# Mutating a minibinder against an SMI1 / KNR4 family protein

The starting design is a helical minibinder of 84 residues, modelled against an SMI1 / KNR4 family protein from Eubacteriales.

Target sequence: MWEIYLQQIREEKELYDEEINSGASEKEIYELVTTAKEKWNMEIPQQYLDVLSRINGIEFNGFILYGVDQYLLEHEMKQLVYGLLEFNHIWYENEKQREYLFLGESNISWYVYQYKNQCYMELDQPSGREIHRFRNFYEMFDKVLDEAIKG

Starting binder sequence: MEELIRKLEEDPDFAMNFVVALKGQRVKGRAKNKKEAVEVIKQALKERYGMDLSDDEAEELFDKGIEFYEEQGLMDDEVERLRN

This is the structural model for those sequences.
């Protein structure tokens, strides 16, 4: 479903002479993974990386998916990229947030991977209360994109 | 409103996340100063909880969050810019 939703988003942005980002290259994703491991001891789930190879971050109707940080990219993206490493650095100012990898956000939610249970979650921003739990990244991404398109 | 003030005063994790979320908004260019931060707070609370806060109520929440952050010794350039 998420691929269909991305095509709908691409078409809608084209009506306003806007484009969505291209996918990050294998080299750019390697740089992200390596930097995350070396600087932060962060592991990044493969399903999220697979999506980044198709679209390096997105902002649509309040939803933001983080992508490969701009300083790790060899080419400019069409939209501003909200960097995965940059925003996790901000969120990790609260040490308790380190149990998660933050993958995206809206005005009212964080969208995360929880290392302990290897699951994905929507958390209330700022309380951190669990709103939804998902078994895999695509299940979460489908829900968020559906909500962003309908809203 | 009273519950949110209580959480900011009594729940350090909530208070920390409240301020950190505002920092995130500033980094995204959505809260350049206190006035815009107040608007961000109003919008988020309306969207999540259906609350229609006044500017003064949202400013009170902002001030309480910043007070907490300052008491933790964590003030930095990004948060200082939000005060103005």
């Amino acid at each position: 479903m998420w691929e269909i939703y991305l095509q709908q988003i691409r078409e809608e942005k084209e009506l306003y002479d806007e484009e969505i980002n291209s996918g990050a290259s294998e080299k750019e994703i390697y740089e992200l993974v390596t930097t995350a491991k070396e600087k932060w001891n962060m592991e990044i789930p493969q399903q999220y990386l697979d999506v980044l190879s198709r679209i390096n971050g997105i902002e649509f109707n309040g939803f933001i998916l983080y992508g490969v940080d701009q300083y790790l990219l060899e080419h400019e993206m069409k939209q501003l990229v909200y960097g995965l490493l940059e925003f996790n650095h901000i969120w990790y100012e609260n040490e308790k947030q380190r149990e998660y990898l933050f993958l995206g956000e809206s005005n009212i939610s964080w969208y995360v991977y929880q290392y302990k249970n290897q699951c994905y979650m929507e958390l209330d921003q700022p309380s951190g209360r669990e709103i939804h739990r998902f078994r895999n990244f695509y299940e979460m991404f489908d829900k968020v994109l559906d909500e962003a398109i309908k809203g | 409103m009273e519950e949110l003030i209580r959480k900011l005063e009594e729940d350090p994790d909530f208070a920390m996340n409240f301020v950190v979320a505002l920092k995130g908004q500033r980094v995204k260019g959505r809260a350049k100063n206190k006035k815009e931060a107040v608007e961000v707070i109003k919008q988020a609370l309306k969207e999540r909880y259906g609350m229609d806060l006044s500017d003064d109520e949202a400013e009170e929440l902002f001030d309480k969050g910043i007070e907490f952050y300052e008491e933790q010794g964590l003030m930095d350039d990004e948060v200082e810019r939000l005060r103005n």

Binder helix 2 supplies most of the interface, lying across the target's helical residues F87, I90 and W91 and its loop from Q125 to S127. Helix 3 reaches target I108 and D124, and helix 4 meets target E93. However plausible, all structures and binding effects here are predictions, not measurements.

Each variant is made from the best design so far, called the reference, and compared with it.

## A44E

Q: Binder A44, in helix 3, grazes target N107 and I108. Is the A44E variant a tighter or a looser binder than the reference?

A: Looser, in the prediction, so it is set aside. The glutamate only brushes N107. Binder K23 gains packing against target E93, but binder R48 loses its links to target S109 and E122, and binder Y49 its hydrogen bond to target D124. A negative charge near this acidic patch probably disturbs the neighbouring contacts.

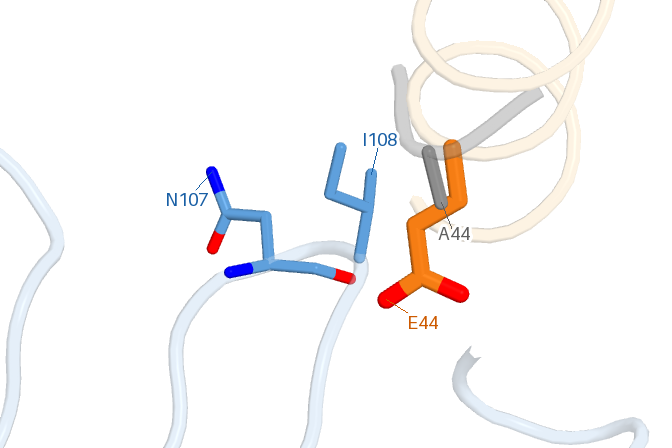
A44E beside target N107 and I108, with the old side chain gray, the new one orange and target residues blue. Each close-up shows one of several predicted models, with close polar atoms joined by dashes; the text goes by what most predictions agree on, which may be fewer bonds.

## F18Y

Q: Binder F18, in helix 2, rests against target P126. Does F18Y impair binding?

A: Yes, predicted binding is severely impaired, and F18 stays. The variant has no reliable placement on the target. Tyrosine adds only a hydroxyl, which suggests that the ring's surroundings lack the room or the partner for a polar group.

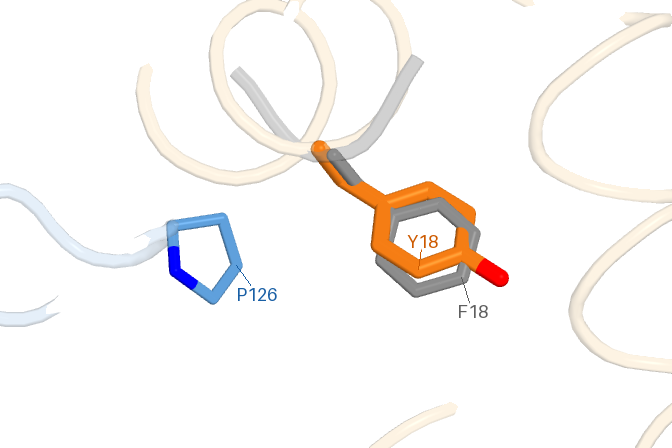
F18Y beside target P126.

## R48D

Q: Binder R48, in helix 3, lies against target I108, hydrogen bonds to its backbone and to S109, and forms salt bridges with E122 and D124. What is the binding outcome of R48D?

A: Greatly impaired binding is predicted, with no dependable model of the complex, and the mutation is dropped. Aspartate is probably too short to replace arginine's contacts, and its charge would oppose the target's acids.

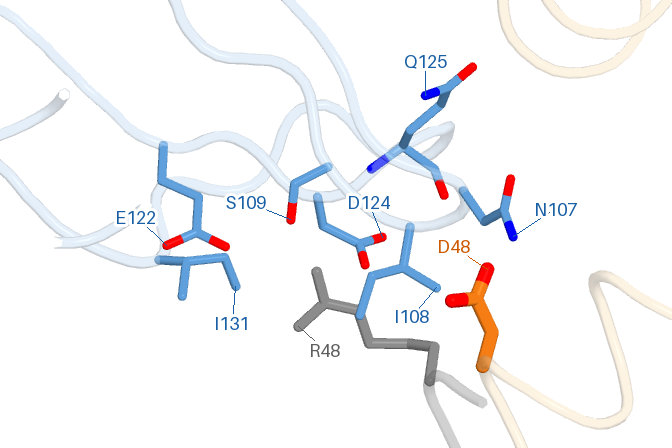
R48D with target I108, S109, E122 and D124.

## F14V, R30A and L74V

Q: Binder F14, in helix 2, covers target P126 and S127. In the binder's loops, R30 pairs with target E59, while L74 has no lasting contact. With F14V, R30A and L74V, is binding stronger or weaker?

A: Much weaker, as computed, and none is kept. No convincing bound arrangement emerges. Losing the aromatic ring or the salt bridge could be responsible, as could a change in the fold, but these effects cannot be separated.

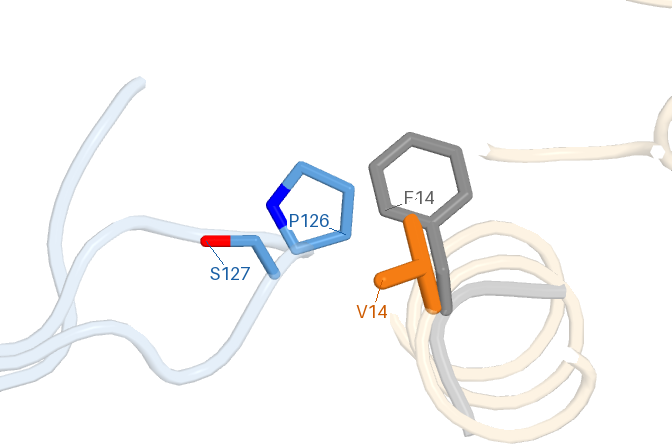
F14V beside target P126 and S127.

## R48V

Q: R48V replaces the binder arginine that spans target I108, S109, E122 and D124 with a small hydrophobic residue. Does this variant bind more tightly or more loosely?

A: Far more loosely, by prediction, with its position on the target uncertain. The reference stands. Valine is uncharged, so repulsion alone is unlikely to explain the aspartate result: the site appears to need reach, positive charge or both.

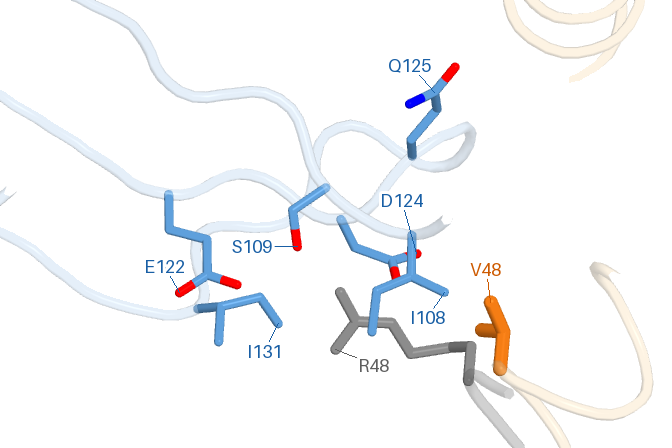
R48V with target I108, S109, E122 and D124.

## Q25H

Q: Binder Q25, in helix 2, makes glancing contact with target N107. Does Q25H impair binding?

A: No, predicted binding is left about intact, and the reference keeps glutamine. Histidine skims target Q125 instead. Neither side chain engages the target closely, which may explain the indifference.

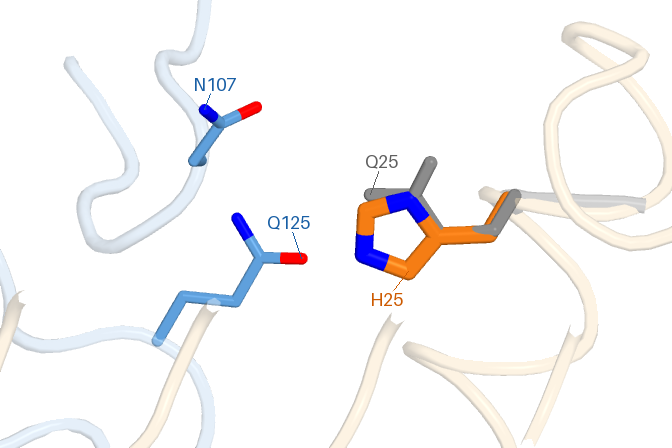
Q25H near target N107 and Q125.

## F14Y

Q: F14Y adds a hydroxyl to the binder ring lying on target P126 and S127. How does binding fare?

A: Predicted binding improves, and this variant becomes the reference. Tyrosine covers the same residues, preserving the generally favorable pairing of an aromatic ring with proline. No new hydrogen bond appears, so the contacts leave the gain unexplained.

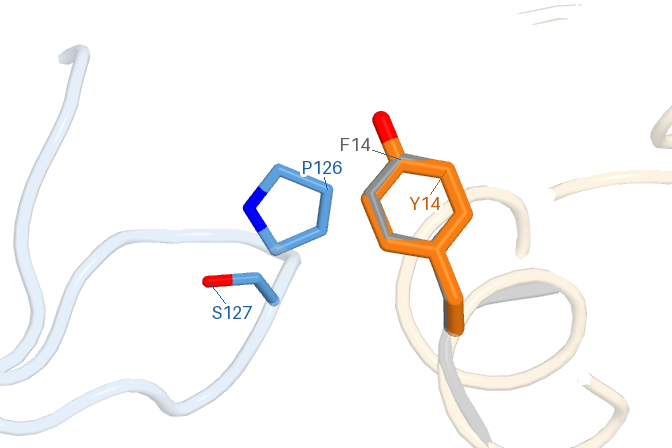
F14Y beside target P126 and S127.

## M16V, K28F and Y69S

Q: In binder helix 2, M16 touches target N94, while K28 lies along target Y82, F87 and E105, forming a salt bridge with the last. Binder Y69, in helix 4, packs against and hydrogen bonds to target E93. Which word fits binding after M16V, K28F and Y69S: stronger or weaker?

A: Weaker, by a large predicted margin, and all are discarded. The complex cannot be modelled with confidence. Phenylalanine cannot form lysine's salt bridge, and valine and serine shorten contacting side chains, so any of them may contribute.

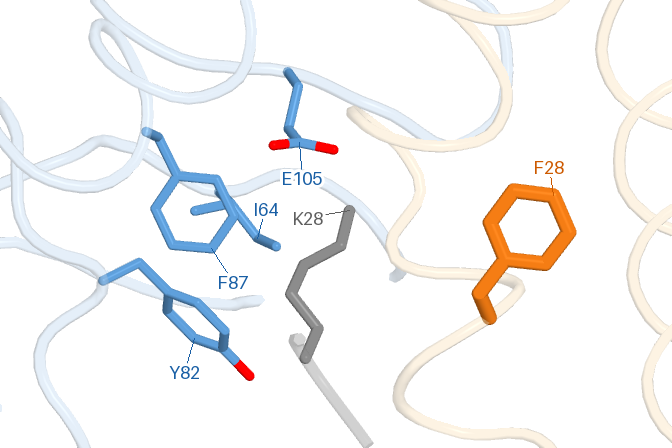
K28F, overlaid on the reference pose, with target I64, Y82, F87 and E105.

## V20L

Q: Binder V20, midway along helix 2, sits against target I90, W91 and E93. Is the V20L variant a tighter or a looser binder?

A: Tighter, as modelled, and L20 joins Y14 in the reference. Leucine packs against W91 and E93, although the I90 contact drops out here and binder Y69 stops packing against E93. The contacts alone do not explain the gain. Leucine may fill the space beside the tryptophan better, and it generally suits a helix better than valine.

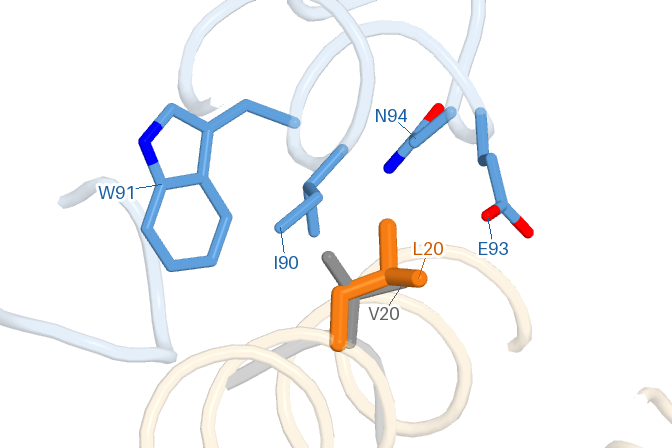
V20L with target I90, W91, E93 and N94.

## G24A, V40I and E47Q

Q: Binder G24, in helix 2, scarcely reaches target F87, I90 and W91. In helix 3, V40 has no regular target partner and E47 leans on target I108. Do G24A, V40I and E47Q impair binding?

A: No, they improve predicted binding, and all are carried forward. A24 now nestles against F87 and W91, Q47 still meets I108, and I40 stays out of the interface. Alanine plausibly fills a gap beside the aromatic rings and steadies the helix, while glutamine removes a negative charge near an acidic surface. No single mutation can be given the credit.

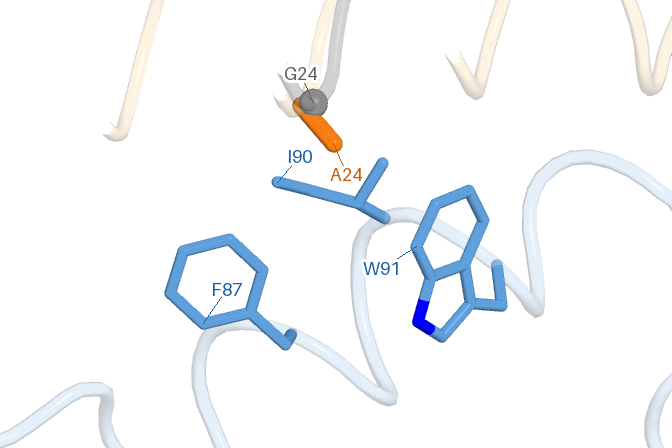
G24A facing target F87, I90 and W91.

## D13E, Y14F, A21Y and K64R

Q: In binder helix 2, D13 forms a salt bridge with target K96, Y14 covers target P126 and S127, and A21 meets target Q125. Binder K64, in helix 4, lacks a consistent contact. What is the outcome of D13E, Y14F, A21Y and K64R?

A: Impaired binding is predicted, so the reference holds. E13 still touches K96 but trades the salt bridge for a hydrogen bond to target N94. Y21 keeps Q125 and bonds to the backbone of target N107, F14 packs as before, and R64 remains unengaged. Binder A24 loses its packing against target F87. Undoing the favorable F14Y probably contributes, and the new hydrogen bonds apparently fail to offset the costs.

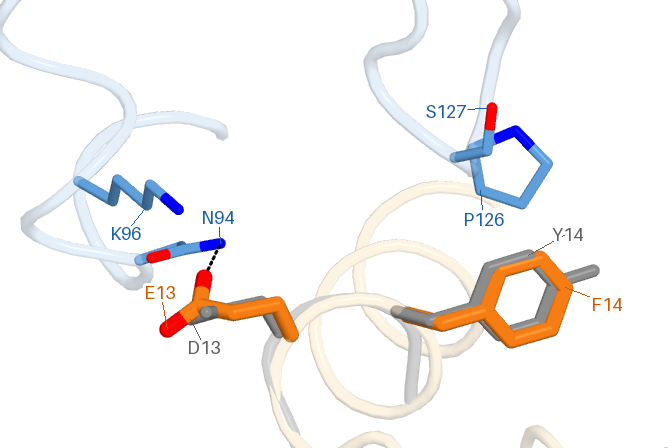
D13E and Y14F with target N94, K96, P126 and S127.

## N17E

Q: Binder N17, in helix 2, hydrogen bonds to target N94, Q97 and the P126 backbone, and fits against W110 and P126. Does N17E make binding stronger or weaker?

A: Far weaker, according to the prediction, which finds no trustworthy pose. N17 is retained. Asparagine both donates and accepts hydrogen bonds, whereas the longer, charged glutamate side chain only accepts them, so it probably cannot satisfy this closely fitted site.

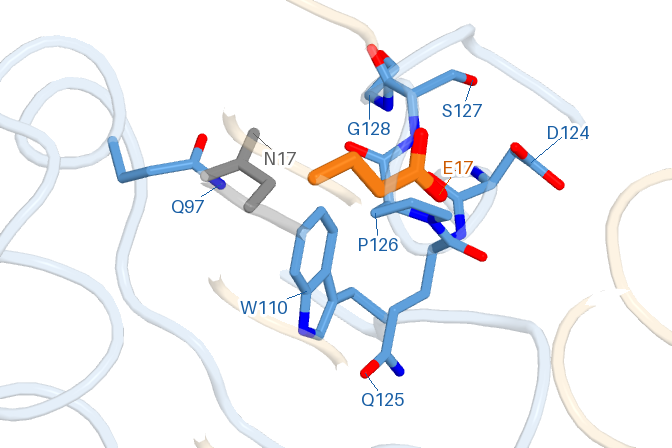
N17E, overlaid on the reference pose, with target Q97, W110, D124 and P126.

## Q43S

Q: Binder Q43, in helix 3, has no persistent contact with the target. Is the Q43S variant tighter or looser?

A: Neither; computed affinity roughly matches the reference, which is unchanged. Serine finds no target partner either, so shortening this side chain presumably removes nothing the interface uses.

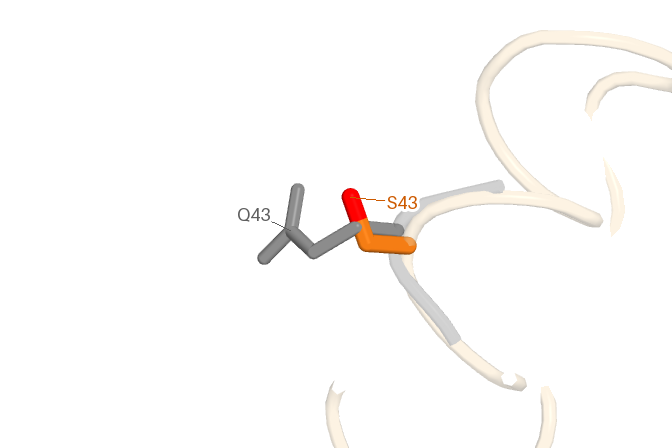
Q43S, with no target residue near enough to draw.

## E71D

Q: Binder E71, in helix 4, also lies outside the interface. Does E71D impair binding?

A: No, binding is expected to stay about the same, and the mutation is not adopted. Aspartate keeps the charge and remains unengaged, so the target probably encounters much the same surface.

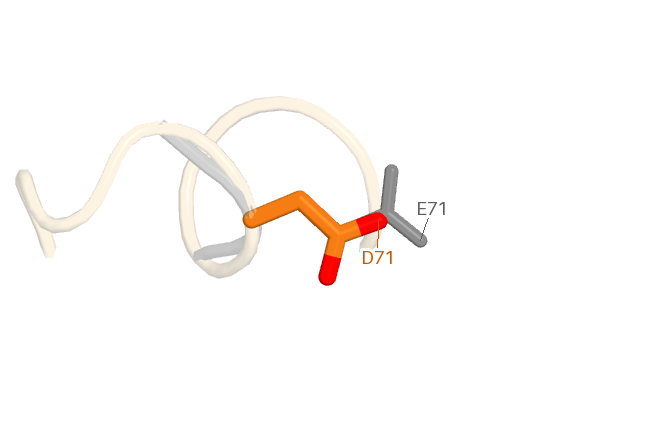
E71D, with no target residue within drawing range.

## I5L, L45V and K64V

Q: Binder I5, L45 and K64, in helices 1, 3 and 4, make no sustained target contacts. How do I5L, L45V and K64V affect binding?

A: Predicted binding is essentially unchanged, and the reference stays. The new residues remain off the interface, yet binder R48 loses its hydrogen bonds to target S109 and the I108 backbone. Those bonds may therefore be a dispensable part of what position 48 does.

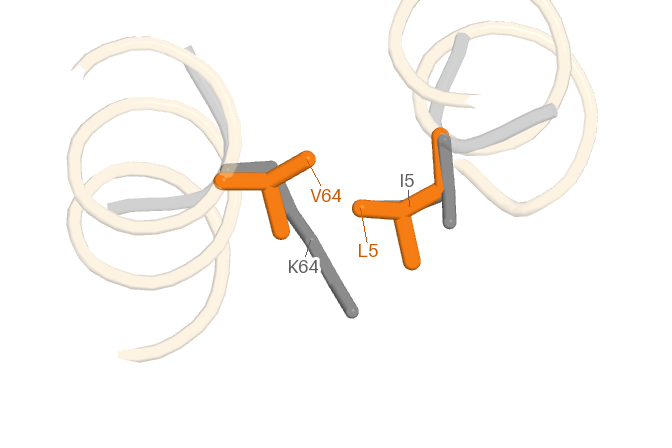
I5L and K64V, with no target residue close enough to show.

## Y14R, A21I, K28G and R48K

Q: Binder Y14 and A21 rest on the target loop from Q125 to S127, and binder K28 meets target Y82, F87 and E105. Binder R48 now contacts target I108, S109, D124 and I131. With Y14R, A21I, K28G and R48K, is binding stronger or weaker?

A: Much weaker in the prediction, with no settled placement, and the set is rejected. The lost aromatic ring, extra bulk at position 21, or a glycine that removes a salt bridge and loosens the helix could each matter. The effect of R48K itself cannot be read from this combination.

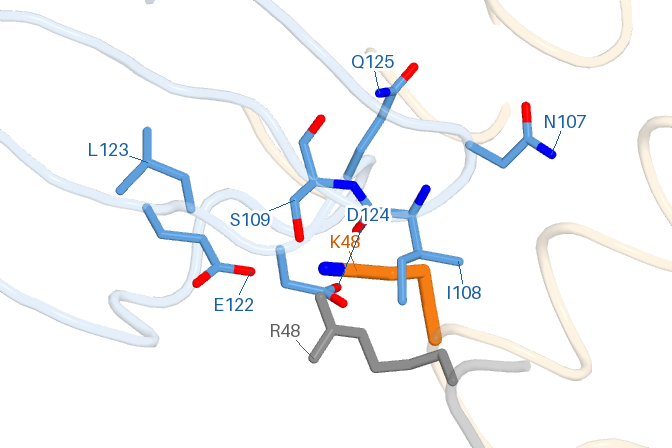
R48K, overlaid on the reference pose, with target I108, S109, E122, D124 and Q125.

## P12D

Q: Binder P12, near the start of helix 2, has no stable hold on the target. Does P12D give a tighter or a looser binder?

A: Neither; modelled affinity is about equal, and proline stays. Aspartate adds no lasting contact. Both residues are comfortable at the beginning of a helix, which may be why the exchange is tolerated.

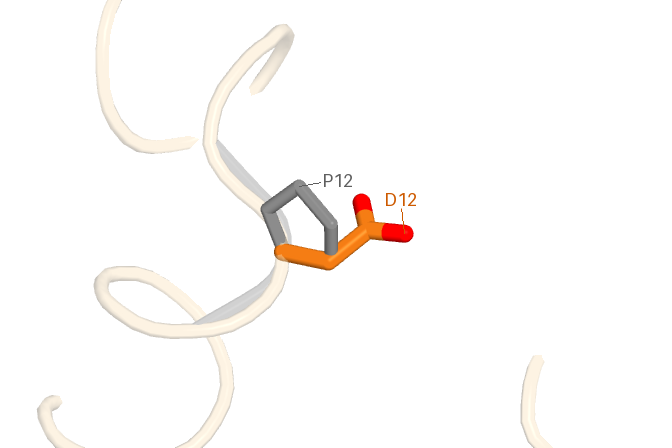
P12D, with no target residue near enough to appear.

## R26V, R48K, M51E and R81A

Q: Binder R48 lies against target I108 and I131, bonds to S109 and the I108 backbone, and pairs with D124. Binder R26 in helix 2, M51 in a loop and R81 in helix 5 lack regular target contacts. Do R26V, R48K, M51E and R81A impair binding?

A: No, predicted binding improves, and this variant becomes the reference. K48 keeps the I108 packing and the D124 salt bridge. It gives up arginine's other contacts but packs against D124 and hydrogen bonds to the backbone of target Q125. A long, positive side chain thus appears to be what the site needs. The other new residues stay off the interface but could act through the fold or overall charge, so the gain cannot be assigned to lysine alone.

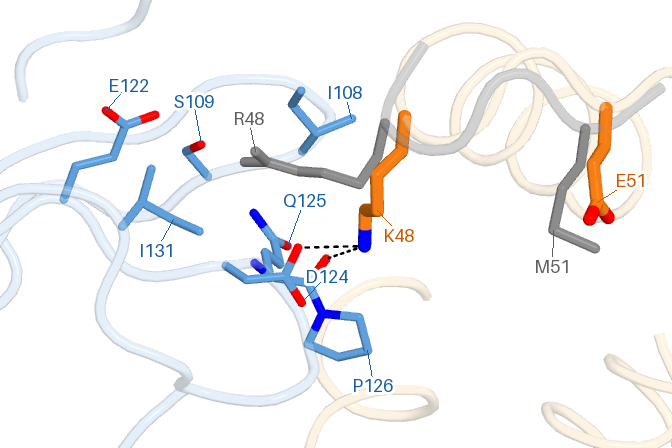
R48K and M51E with target I108, E122, D124 and Q125.

## The final design

This last reference is the best design overall and is predicted to bind far better than the start, with a confidently modelled interface. It carries F14Y, V20L, G24A, R26V, V40I, E47Q, R48K, M51E and R81A.

Final binder sequence: MEELIRKLEEDPDYAMNFVLALKAQVVKGRAKNKKEAVEIIKQALKQKYGEDLSDDEAEELFDKGIEFYEEQGLMDDEVEALRN

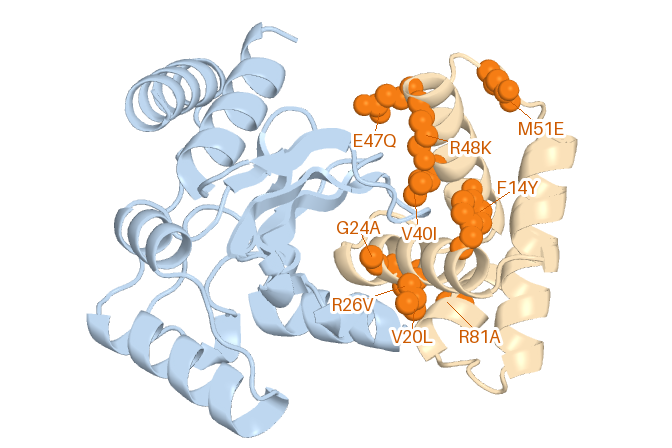
The whole final complex, with the target pale blue, the binder pale orange and side chains that differ from the start as orange spheres.

## What this target wants from a binder

The predictions favor a helix that surrounds target P126 with tyrosine at binder position 14, asparagine at 17 and phenylalanine at 18. Further along, they favor a hydrophobic face against target F87, I90 and W91, made of leucine at 20 (which touches I90 again in the final model), alanine at 24 and valine at 27. Of these last positions, only 20 is tested alone.

On helix 3, the predictions favor lysine or arginine at position 48, lying along target I108 and pairing with D124. Binder D13, K23, K28 and R30 keep salt bridges to target K96, E93, E105 and E59 respectively, though their individual worth is untested.

The changes to avoid, by the same predictions, are glutamate at binder position 17 or 44, tyrosine at 18, and a short acidic or hydrophobic residue at 48. Positions 12, 25, 43 and 71, at or beyond the edge of the interface, tolerate the mutations tried but offer no predicted gain.